# Antibody loop substitutions against shikimate dehydrogenase

A lysine at the start of a helix stood out on the target, shikimate dehydrogenase from Enterobacteriaceae: loops from both chains of the starting antibody Fv converged on it. All structures and binding outcomes here were computed, and none was measured.

Target: MVSGFTQVVAVIGHPITQVKSPENFNRYFAGQGQDSVMIPVDIVPEAVADYLNALRGWQNMSGVLVTVPHKQRVASLVDELTPRARHLNAVNVVRKLPDGRLQGDMLDGVGFLLAAKMRGFQACGKKSAAVRLRRA

Starting Fv: VH: EVQLVESGGGLVQPGGSLRLSCAASGFTFEGYAMHWVRQAPGKGLEWVASIATFFENTYYADSVKGRFTISADTSKNTAYLQMNSLRAEDTAVYYCARGVDGDDFWFMLDYWGQGTLVTVSS VL: DIQMTQSPSSLSASVGDRVTITCRASQSIYNALAWYQQKPGKAPKLLIYSADILQSGVPSRFSGSRSGTDFTLTISSLQPEDFATYYCQQVYSNLPTFGEGTKVEIK

Folding the sequences together gives this model.
Amino acid sequence: MVSGFTQVVAVIGHPITQVKSPENFNRYFAGQGQDSVMIPVDIVPEAVADYLNALRGWQNMSGVLVTVPHKQRVASLVDELTPRARHLNAVNVVRKLPDGRLQGDMLDGVGFLLAAKMRGFQACGKKSAAVRLRRA
Amino acid sequence: EVQLVESGGGLVQPGGSLRLSCAASGFTFEGYAMHWVRQAPGKGLEWVASIATFFENTYYADSVKGRFTISADTSKNTAYLQMNSLRAEDTAVYYCARGVDGDDFWFMLDYWGQGTLVTVSS
Amino acid sequence: DIQMTQSPSSLSASVGDRVTITCRASQSIYNALAWYQQKPGKAPKLLIYSADILQSGVPSRFSGSRSGTDFTLTISSLQPEDFATYYCQQVYSNLPTFGEGTKVEIK
Repeated sequence: MVSGFTQVVAVIGHPITQVKSPENFNRYFAGQGQDSVMIPVDIVPEAVADYLNALRGWQNMSGVLVTVPHKQRVASLVDELTPRARHLNAVNVVRKLPDGRLQGDMLDGVGFLLAAKMRGFQACGKKSAAVRLRRA
Repeated sequence: EVQLVESGGGLVQPGGSLRLSCAASGFTFEGYAMHWVRQAPGKGLEWVASIATFFENTYYADSVKGRFTISADTSKNTAYLQMNSLRAEDTAVYYCARGVDGDDFWFMLDYWGQGTLVTVSS
Repeated sequence: DIQMTQSPSSLSASVGDRVTITCRASQSIYNALAWYQQKPGKAPKLLIYSADILQSGVPSRFSGSRSGTDFTLTISSLQPEDFATYYCQQVYSNLPTFGEGTKVEIK
């Protein structure tokens, strides 16, 4: 159940109906006992800069996934890029750094979802009793 | 390089079962969705089933729902299609395919195997 | 279900011809459409995604376009290796569907 304690992550794109991250991550969060929800966000290109400015101060949103057509625009708007995102001039994940700045990255396949879960979206310091699917 | 190799096809009688395998290499397997698409002789392409390999969420075409089960074993980098209660209309070449990166239209299939033939006949 | 109506079912053309293949979606799918090429005895190959973006390694003579729910694959100057069957695929919904295919044959 979503409450005021729930951490929010988003996937942004235009259109957004084709994405699978919300249902996949929300099943994973429930299985881990993690009080997080991923929401799909259909946002037009012209509003992306305003969204990222809001994200910098958005206390219960720790990061976003980026899909078509926003990957290049977001790369130009974040505060720093990893080497691979800089090389590609595109991002599919945005993290909030400890100092509040945004870092863009371009991760391979659904593997960016796994990396984001481990690094940017899980609650810090929580231990989960939930059975991790397919992990040794 | 990305490679997908299907196996397990063959001749089976109606009502029988087969298990297809798709061995994957050249990419981070659990980072991608895996799909089965079939093609009856002389016919077009028909999507059959999909799995998010890490999350294990599954999707099925109505024509196979309840009879086929897609699964994945990330320790072996392999997807499977268990086909039960086979019918003559299931006769086809079965391809496995990889979905496009991330949320960029998950059902866009950028790499395909060479296919394995399943023949269901008395 | 989203139905994809692909036309024509077949066409004959000569090397050098401009070839146009059309898919119509039964509802809006935005740009969520892919095009595939399949040669006899081979697996399909992704040509175009997001309606108009060429997959890496695909020759520039291939192009895609969208007008509302109508999608077009164009081959600007047909080459001998382009004789194949072409399929569109909508990827908008959780139940993706293919068009019935267009066979491009030597005249």

HC and LC mark the antibody's heavy and light chains, each numbered sequentially; residues with neither label belong to the target. Each design was made from the parent, the best design up to that point, and compared with it.

## 1. HC p.Thr53Gly

HC Thr53, in CDR-H2, had no steady contact with the target. Predicted binding after the substitution was worse than the parent's, and it was dropped. No reliable pose emerged. Glycine may have loosened the loop carrying HC Phe54 and HC Phe55, which both lay against Tyr28.

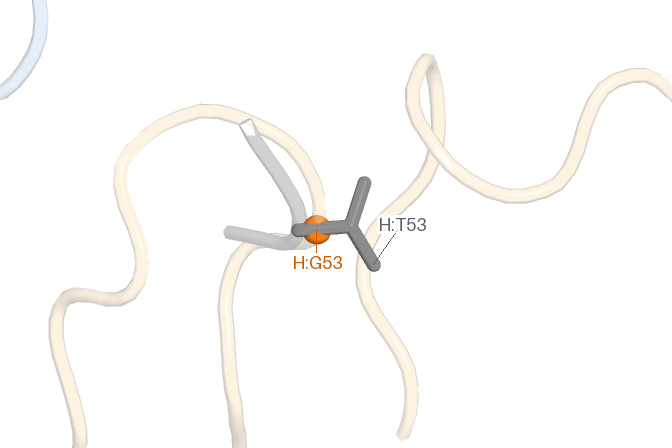
HC p.Thr53Gly, with no target residue near enough to draw; close-ups show old side chains in gray, new ones in orange and target residues in blue. Here and below, any dashes link polar atoms that lie close in one sampled model; the text goes by what most predictions agree on, which may be fewer bonds.

## 2. HC p.Asp103Val and HC p.Asp104Ala

In CDR-H3, HC Asp103 hydrogen-bonded to Ser21, Thr67 and the Lys20 backbone, while HC Asp104 bonded to Thr67 and formed a salt bridge with Lys71. With both replaced, the modelled antibody held the target far less firmly, and the parent stayed. The pose was uncertain, but losing the carboxylates probably left this polar patch without partners.

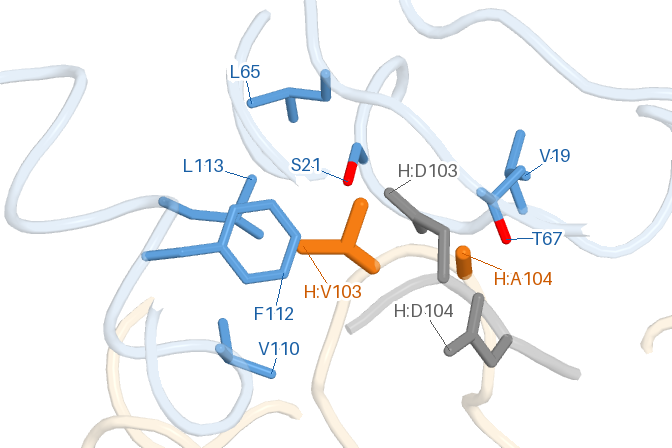
HC p.Asp103Val and HC p.Asp104Ala, overlaid on the parent's pose near Val19, Ser21 and Thr67.

## 3. HC p.Gly31Pro, LC p.Asn31Arg and LC p.Tyr92Glu

HC Gly31 grazed Gly109 and Val110, LC Asn31 grazed Pro15, and LC Tyr92 rested on Pro15 and Thr17. Carrying these substitutions, the antibody was predicted to attach less firmly, so none was kept. Without a dependable pose, the loss could not be traced to any one of them.

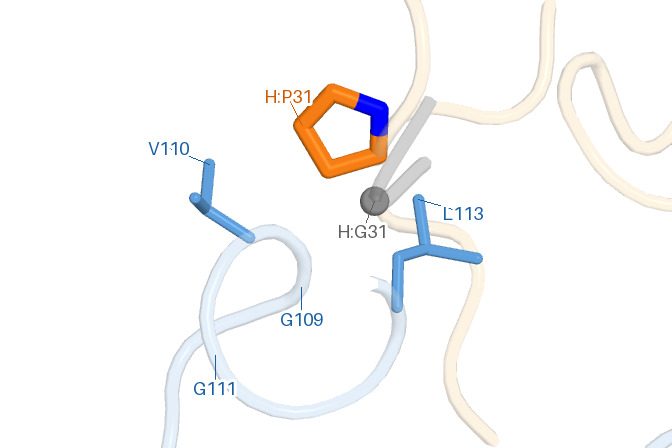
HC p.Gly31Pro beside Gly109, Val110 and Leu113.

## 4. HC p.Asn57Thr

HC Asn57, in CDR-H2, hydrogen-bonded to Asn24 and Arg27. The predicted effect of threonine was stronger binding, and this design became the parent. HC Thr57 kept only the bond to Asn24, while HC Phe105 gained contact with Pro15. A compact polar residue may have fitted better beside this helix, though the contacts did not clearly explain the gain.

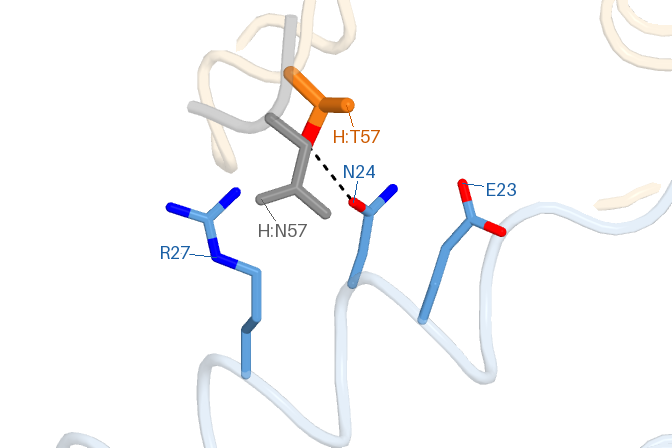
HC p.Asn57Thr with Glu23, Asn24 and Arg27.

## 5. HC p.Phe55Trp and HC p.Tyr59Phe

In CDR-H2, HC Phe55 lay against Asn24, Phe25 and Tyr28; HC Tyr59 touched Lys20 and hydrogen-bonded to Glu23. Computed binding after these substitutions was far worse than the parent's, and both were discarded. The complex could not be placed confidently. The larger indole may have crowded the helix, or the missing hydroxyl may have mattered.

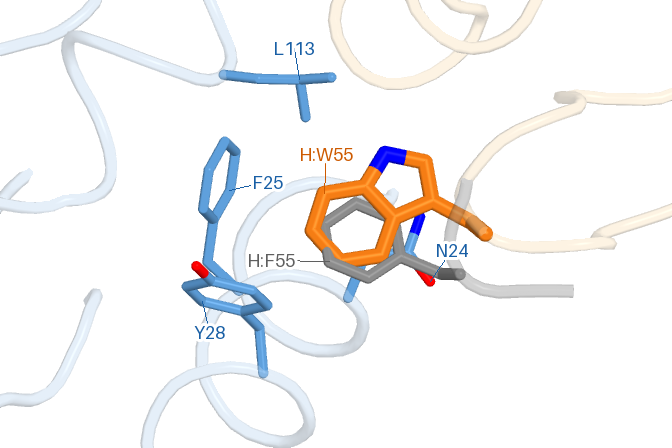
HC p.Phe55Trp with Asn24, Phe25, Tyr28 and Leu113.

## 6. LC p.Tyr92Gln

LC Tyr92, in CDR-L3, rested on Thr17. With glutamine, the modelled antibody held the target about as firmly, and the parent was retained. LC Gln92 hydrogen-bonded to Thr17 in a shifted pose. LC Asn31 gained contact with Pro15, while HC Tyr59 and HC Asp103 lost interactions with Lys20. These gains and losses may have cancelled.

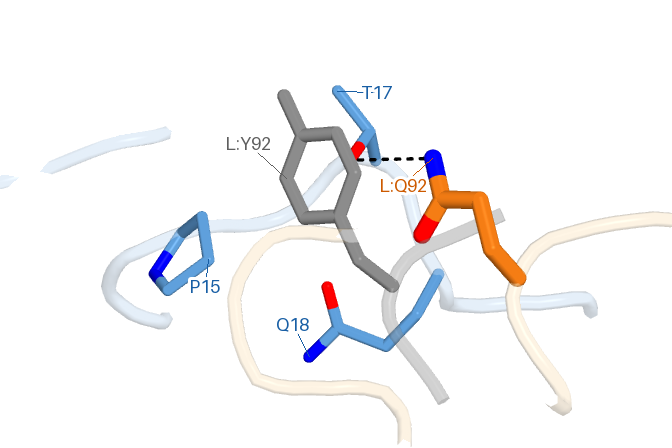
LC p.Tyr92Gln with Pro15, Thr17 and Gln18.

## 7. HC p.Asp101Tyr, HC p.Phe105Thr and LC p.Tyr30Thr

In CDR-H3, HC Asp101 only skimmed the region around Asn92 and Gly109, and HC Phe105 touched Pro15, Gln18 and Val68. LC Tyr30, in CDR-L1, rested on Pro15. Carrying all three substitutions, the antibody was expected to attach more firmly, and it became the parent.

HC Tyr101 lay against Phe112 and Leu113, HC Thr105 had no steady contact, and LC Thr30 still met Pro15. The pose shifted, with HC Asp103 now forming a salt bridge to Lys71 and HC Asp104 bonding to the Ser21 backbone. An aromatic ring plausibly suited the hydrophobic helix face, but its contribution was not isolated.

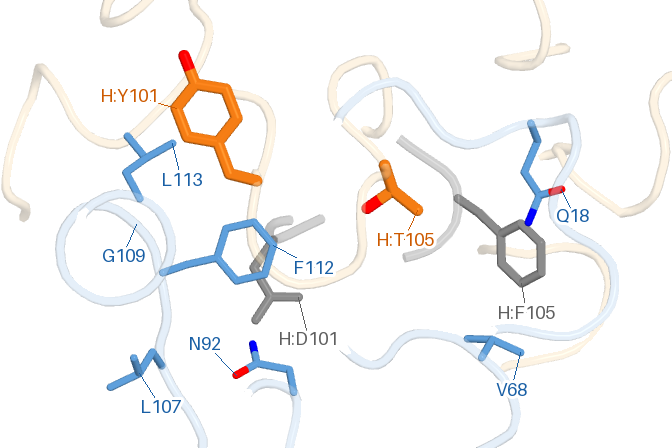
HC p.Asp101Tyr and HC p.Phe105Thr with Gln18, Val68, Phe112 and Leu113.

## 8. HC p.Trp106Asn

HC Trp106, in CDR-H3, covered Lys20 and Asn24. The predicted effect of asparagine was much weaker binding, so tryptophan stayed. HC Asn106 reached only Lys20; HC Tyr101 also lost Phe112, and HC Asp104 lost its bonds to Ser21. The broad indole probably both covered the helix and braced the loop.

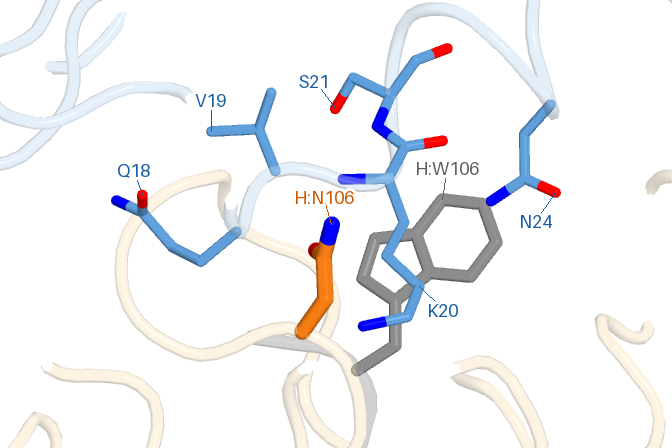
HC p.Trp106Asn with Lys20, Ser21 and Asn24.

## 9. HC p.Asp104Val

HC Asp104 touched Val19 and hydrogen-bonded to the Ser21 side chain and the backbone of Lys20 and Ser21. Predicted binding with valine was far worse than the parent's, and it was dropped. HC Val104 touched only Gln18, while LC Val91 lost its bond to Lys20 and LC Tyr92 its packing on Thr17. Backbone amides at the start of a helix welcome a carboxylate, which neither valine nor the earlier alanine could supply.

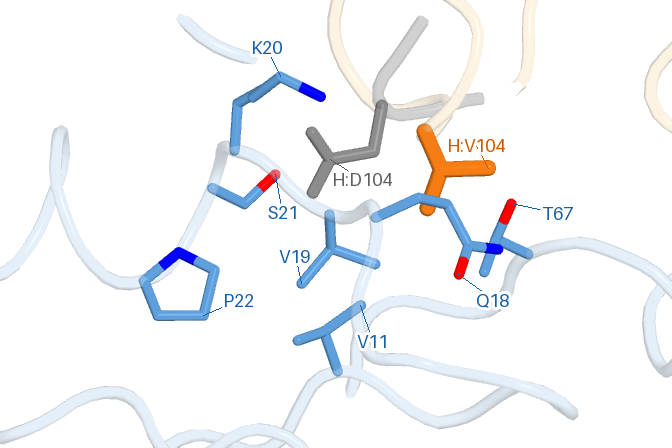
HC p.Asp104Val with Gln18, Val19, Lys20 and Ser21.

## 10. HC p.Glu30Ile, HC p.Phe55Gln and HC p.Gly102Tyr

HC Glu30, in CDR-H1, touched Leu133; HC Phe55 lay against Asn24, Phe25, Tyr28 and Leu113; and the HC Gly102 backbone bonded to Asn92. With these substitutions, the modelled antibody held the target far less firmly, and none was kept.

HC Ile30 met Leu113 and HC Tyr102 met Phe112, but the backbone bond to Asn92 was gone and HC Tyr101 lost Leu113. HC Gln55 bonded to Asn24 and touched Arg27, leaving the aromatic residues behind. Lost hydrophobic packing and a crowded CDR-H3 were both plausible causes.

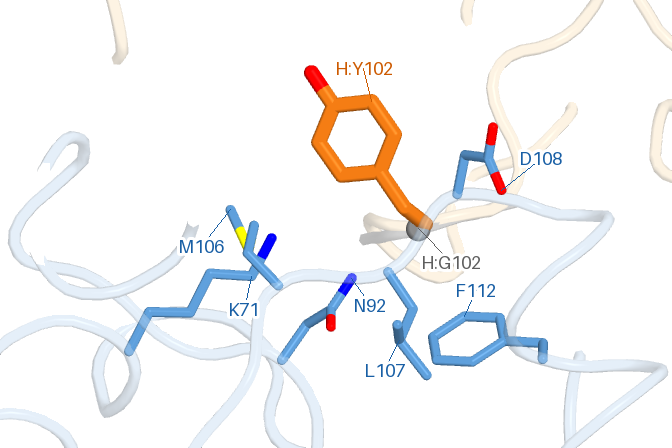
HC p.Gly102Tyr with Lys71, Asn92 and Phe112.

## 11. HC p.Phe107Leu and LC p.Ala32Asp

HC Phe107, in CDR-H3, rested on Lys20, and LC Ala32, in CDR-L1, on Gln18. Carrying both substitutions, the antibody was predicted to attach far less firmly, and the parent stayed. No trustworthy pose was found. Removing a ring from beside the lysine or putting a charge in alanine's small space could each have been costly.

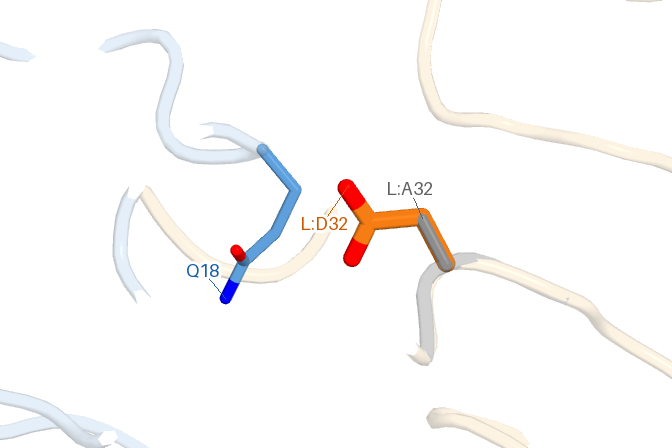
LC p.Ala32Asp, overlaid on the parent's pose beside Gln18.

## 12. HC p.Thr57Ile and LC p.Tyr92His

HC Thr57 now only brushed Asn24 and Arg27. LC Tyr92 lay on Thr17 and Gln18, hydrogen-bonding to Thr17 and, through its backbone, to Lys20. The expected effect of the pair was much weaker binding, and both were discarded. The pose was too uncertain to show whether the nonpolar isoleucine or the smaller ring was responsible.

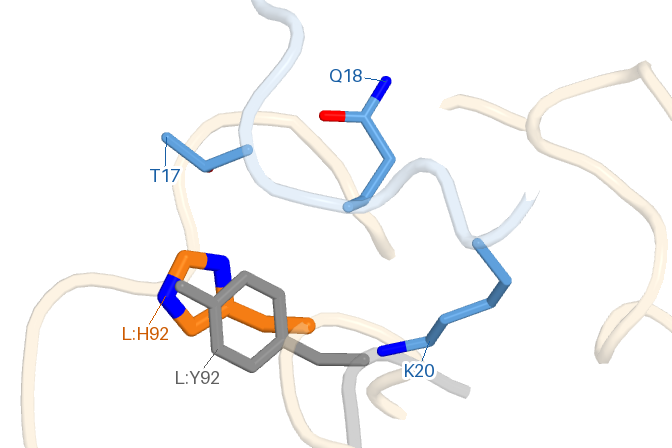
LC p.Tyr92His with Thr17, Gln18 and Lys20.

## 13. HC p.Glu30Met and HC p.Ala52Leu

HC Glu30 touched Leu133, and HC Ala52, in CDR-H2, had no steady target contact. Predicted binding after these substitutions was far better than the parent's, and this design took its place.

HC Met30 merely grazed Val110 and Leu113, and HC Leu52 grazed Asn24. Elsewhere, HC Val100 met Asp108, HC Tyr101 formed a backbone-to-backbone bond with Gly109, and HC Asp103 bonded to Asn92. HC Tyr32 lost Asp108 and Gly109, and HC Tyr101 lost Phe112. The pair may have acted indirectly, by reseating CDR-H3.

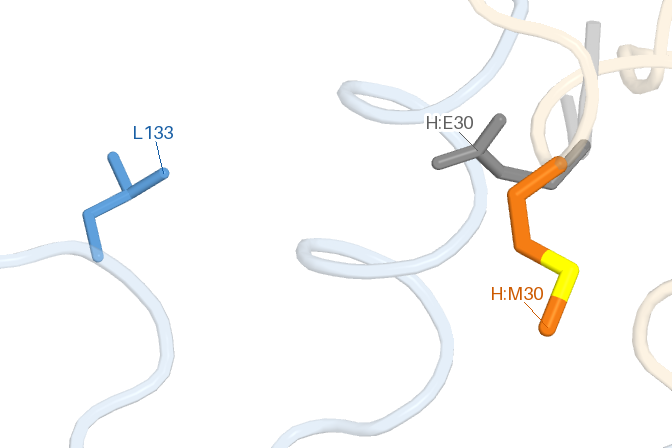
HC p.Glu30Met near Leu133.

## 14. LC p.Asn31Arg and LC p.Tyr92Val

LC Asn31 brushed Gln18 and Val68, while LC Tyr92 engaged Thr17, Gln18 and Lys20. With both replaced, the modelled antibody held the target far less firmly, and the parent stayed. LC Arg31 only skimmed His14 and Val68. LC Val92 kept Gln18 and Lys20 but lost Thr17, and the CDR-H3 contacts gained in design 13 disappeared. Losing Thr17, which glutamine had retained, may have contributed, although arginine's role was unresolved.

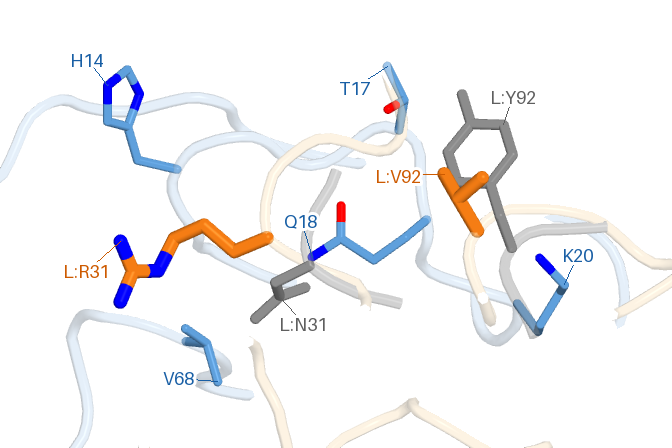
LC p.Tyr92Val and LC p.Asn31Arg with His14, Thr17, Gln18, Lys20 and Val68.

## 15. HC p.Asp103Tyr

HC Asp103 touched Thr67, formed a salt bridge with Lys71 and hydrogen-bonded to Asn92. Carrying tyrosine, the antibody was predicted to attach far less firmly, so aspartate stayed. HC Tyr103 made only glancing contact with Ser21 and Asn92, and LC Asn94 lost its bond to Glu23. Like valine earlier, tyrosine lacked the negative charge this spot appeared to need.

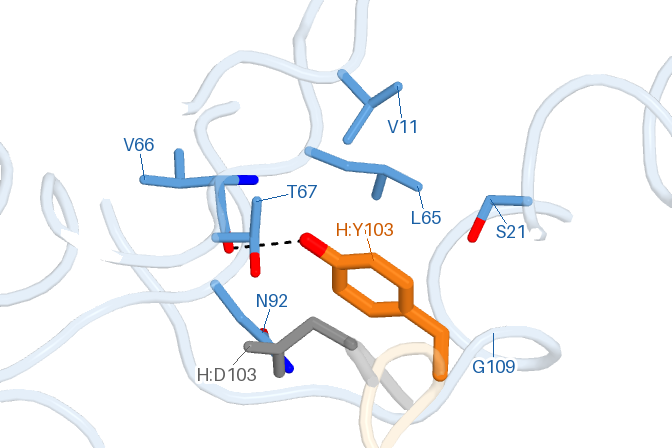
HC p.Asp103Tyr with Ser21, Thr67 and Asn92.

## What this target wanted from a binder

Design 13 was the best overall, with a confidently modelled interface and far better predicted binding than the start. It carried HC p.Glu30Met, HC p.Ala52Leu, HC p.Asn57Thr, HC p.Asp101Tyr, HC p.Phe105Thr and LC p.Tyr30Thr.

Final Fv: VH: EVQLVESGGGLVQPGGSLRLSCAASGFTFMGYAMHWVRQAPGKGLEWVASILTFFETTYYADSVKGRFTISADTSKNTAYLQMNSLRAEDTAVYYCARGVYGDDTWFMLDYWGQGTLVTVSS VL: DIQMTQSPSSLSASVGDRVTITCRASQSITNALAWYQQKPGKAPKLLIYSADILQSGVPSRFSGSRSGTDFTLTISSLQPEDFATYYCQQVYSNLPTFGEGTKVEIK

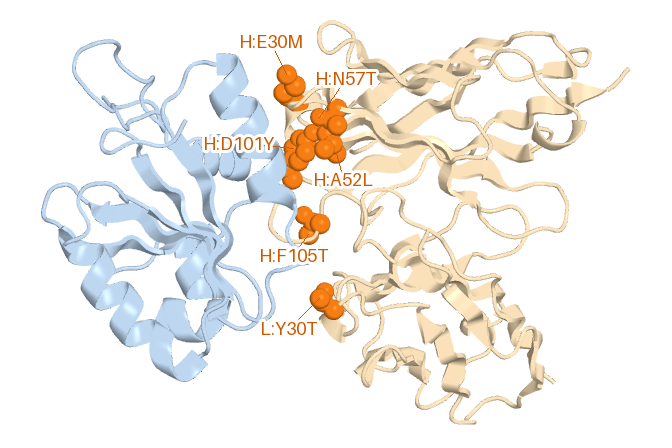
The final complex, with the target in pale blue, the antibody in pale orange and side chains that differ from the start as orange spheres.

The predictions favored a CDR-H3 that combined carboxylates with large rings. Single substitutions gave the clearest evidence: HC Asp103 suited Lys71 and Asn92, HC Asp104 suited the polar patch around Ser21 and Thr67, and HC Trp106 covered the helix from Lys20 to Phe25. They also favored a small polar threonine at HC 57.

Less directly, the models favored aromatic side chains at HC 54, 55 and 101 against the hydrophobic surface around Tyr28 and Leu113, and at HC 107 against Lys20. LC 92 accepted tyrosine or glutamine, both able to hydrogen-bond to Thr17. HC Met30 and HC Leu52 were supported only as a pair.

The predictions argued against replacing either aspartate with a hydrophobic residue, shrinking HC Trp106 or putting glycine at HC 53. Changes to HC Phe55, HC Gly102 and HC Phe107 also warranted caution, though each was tested only alongside other substitutions.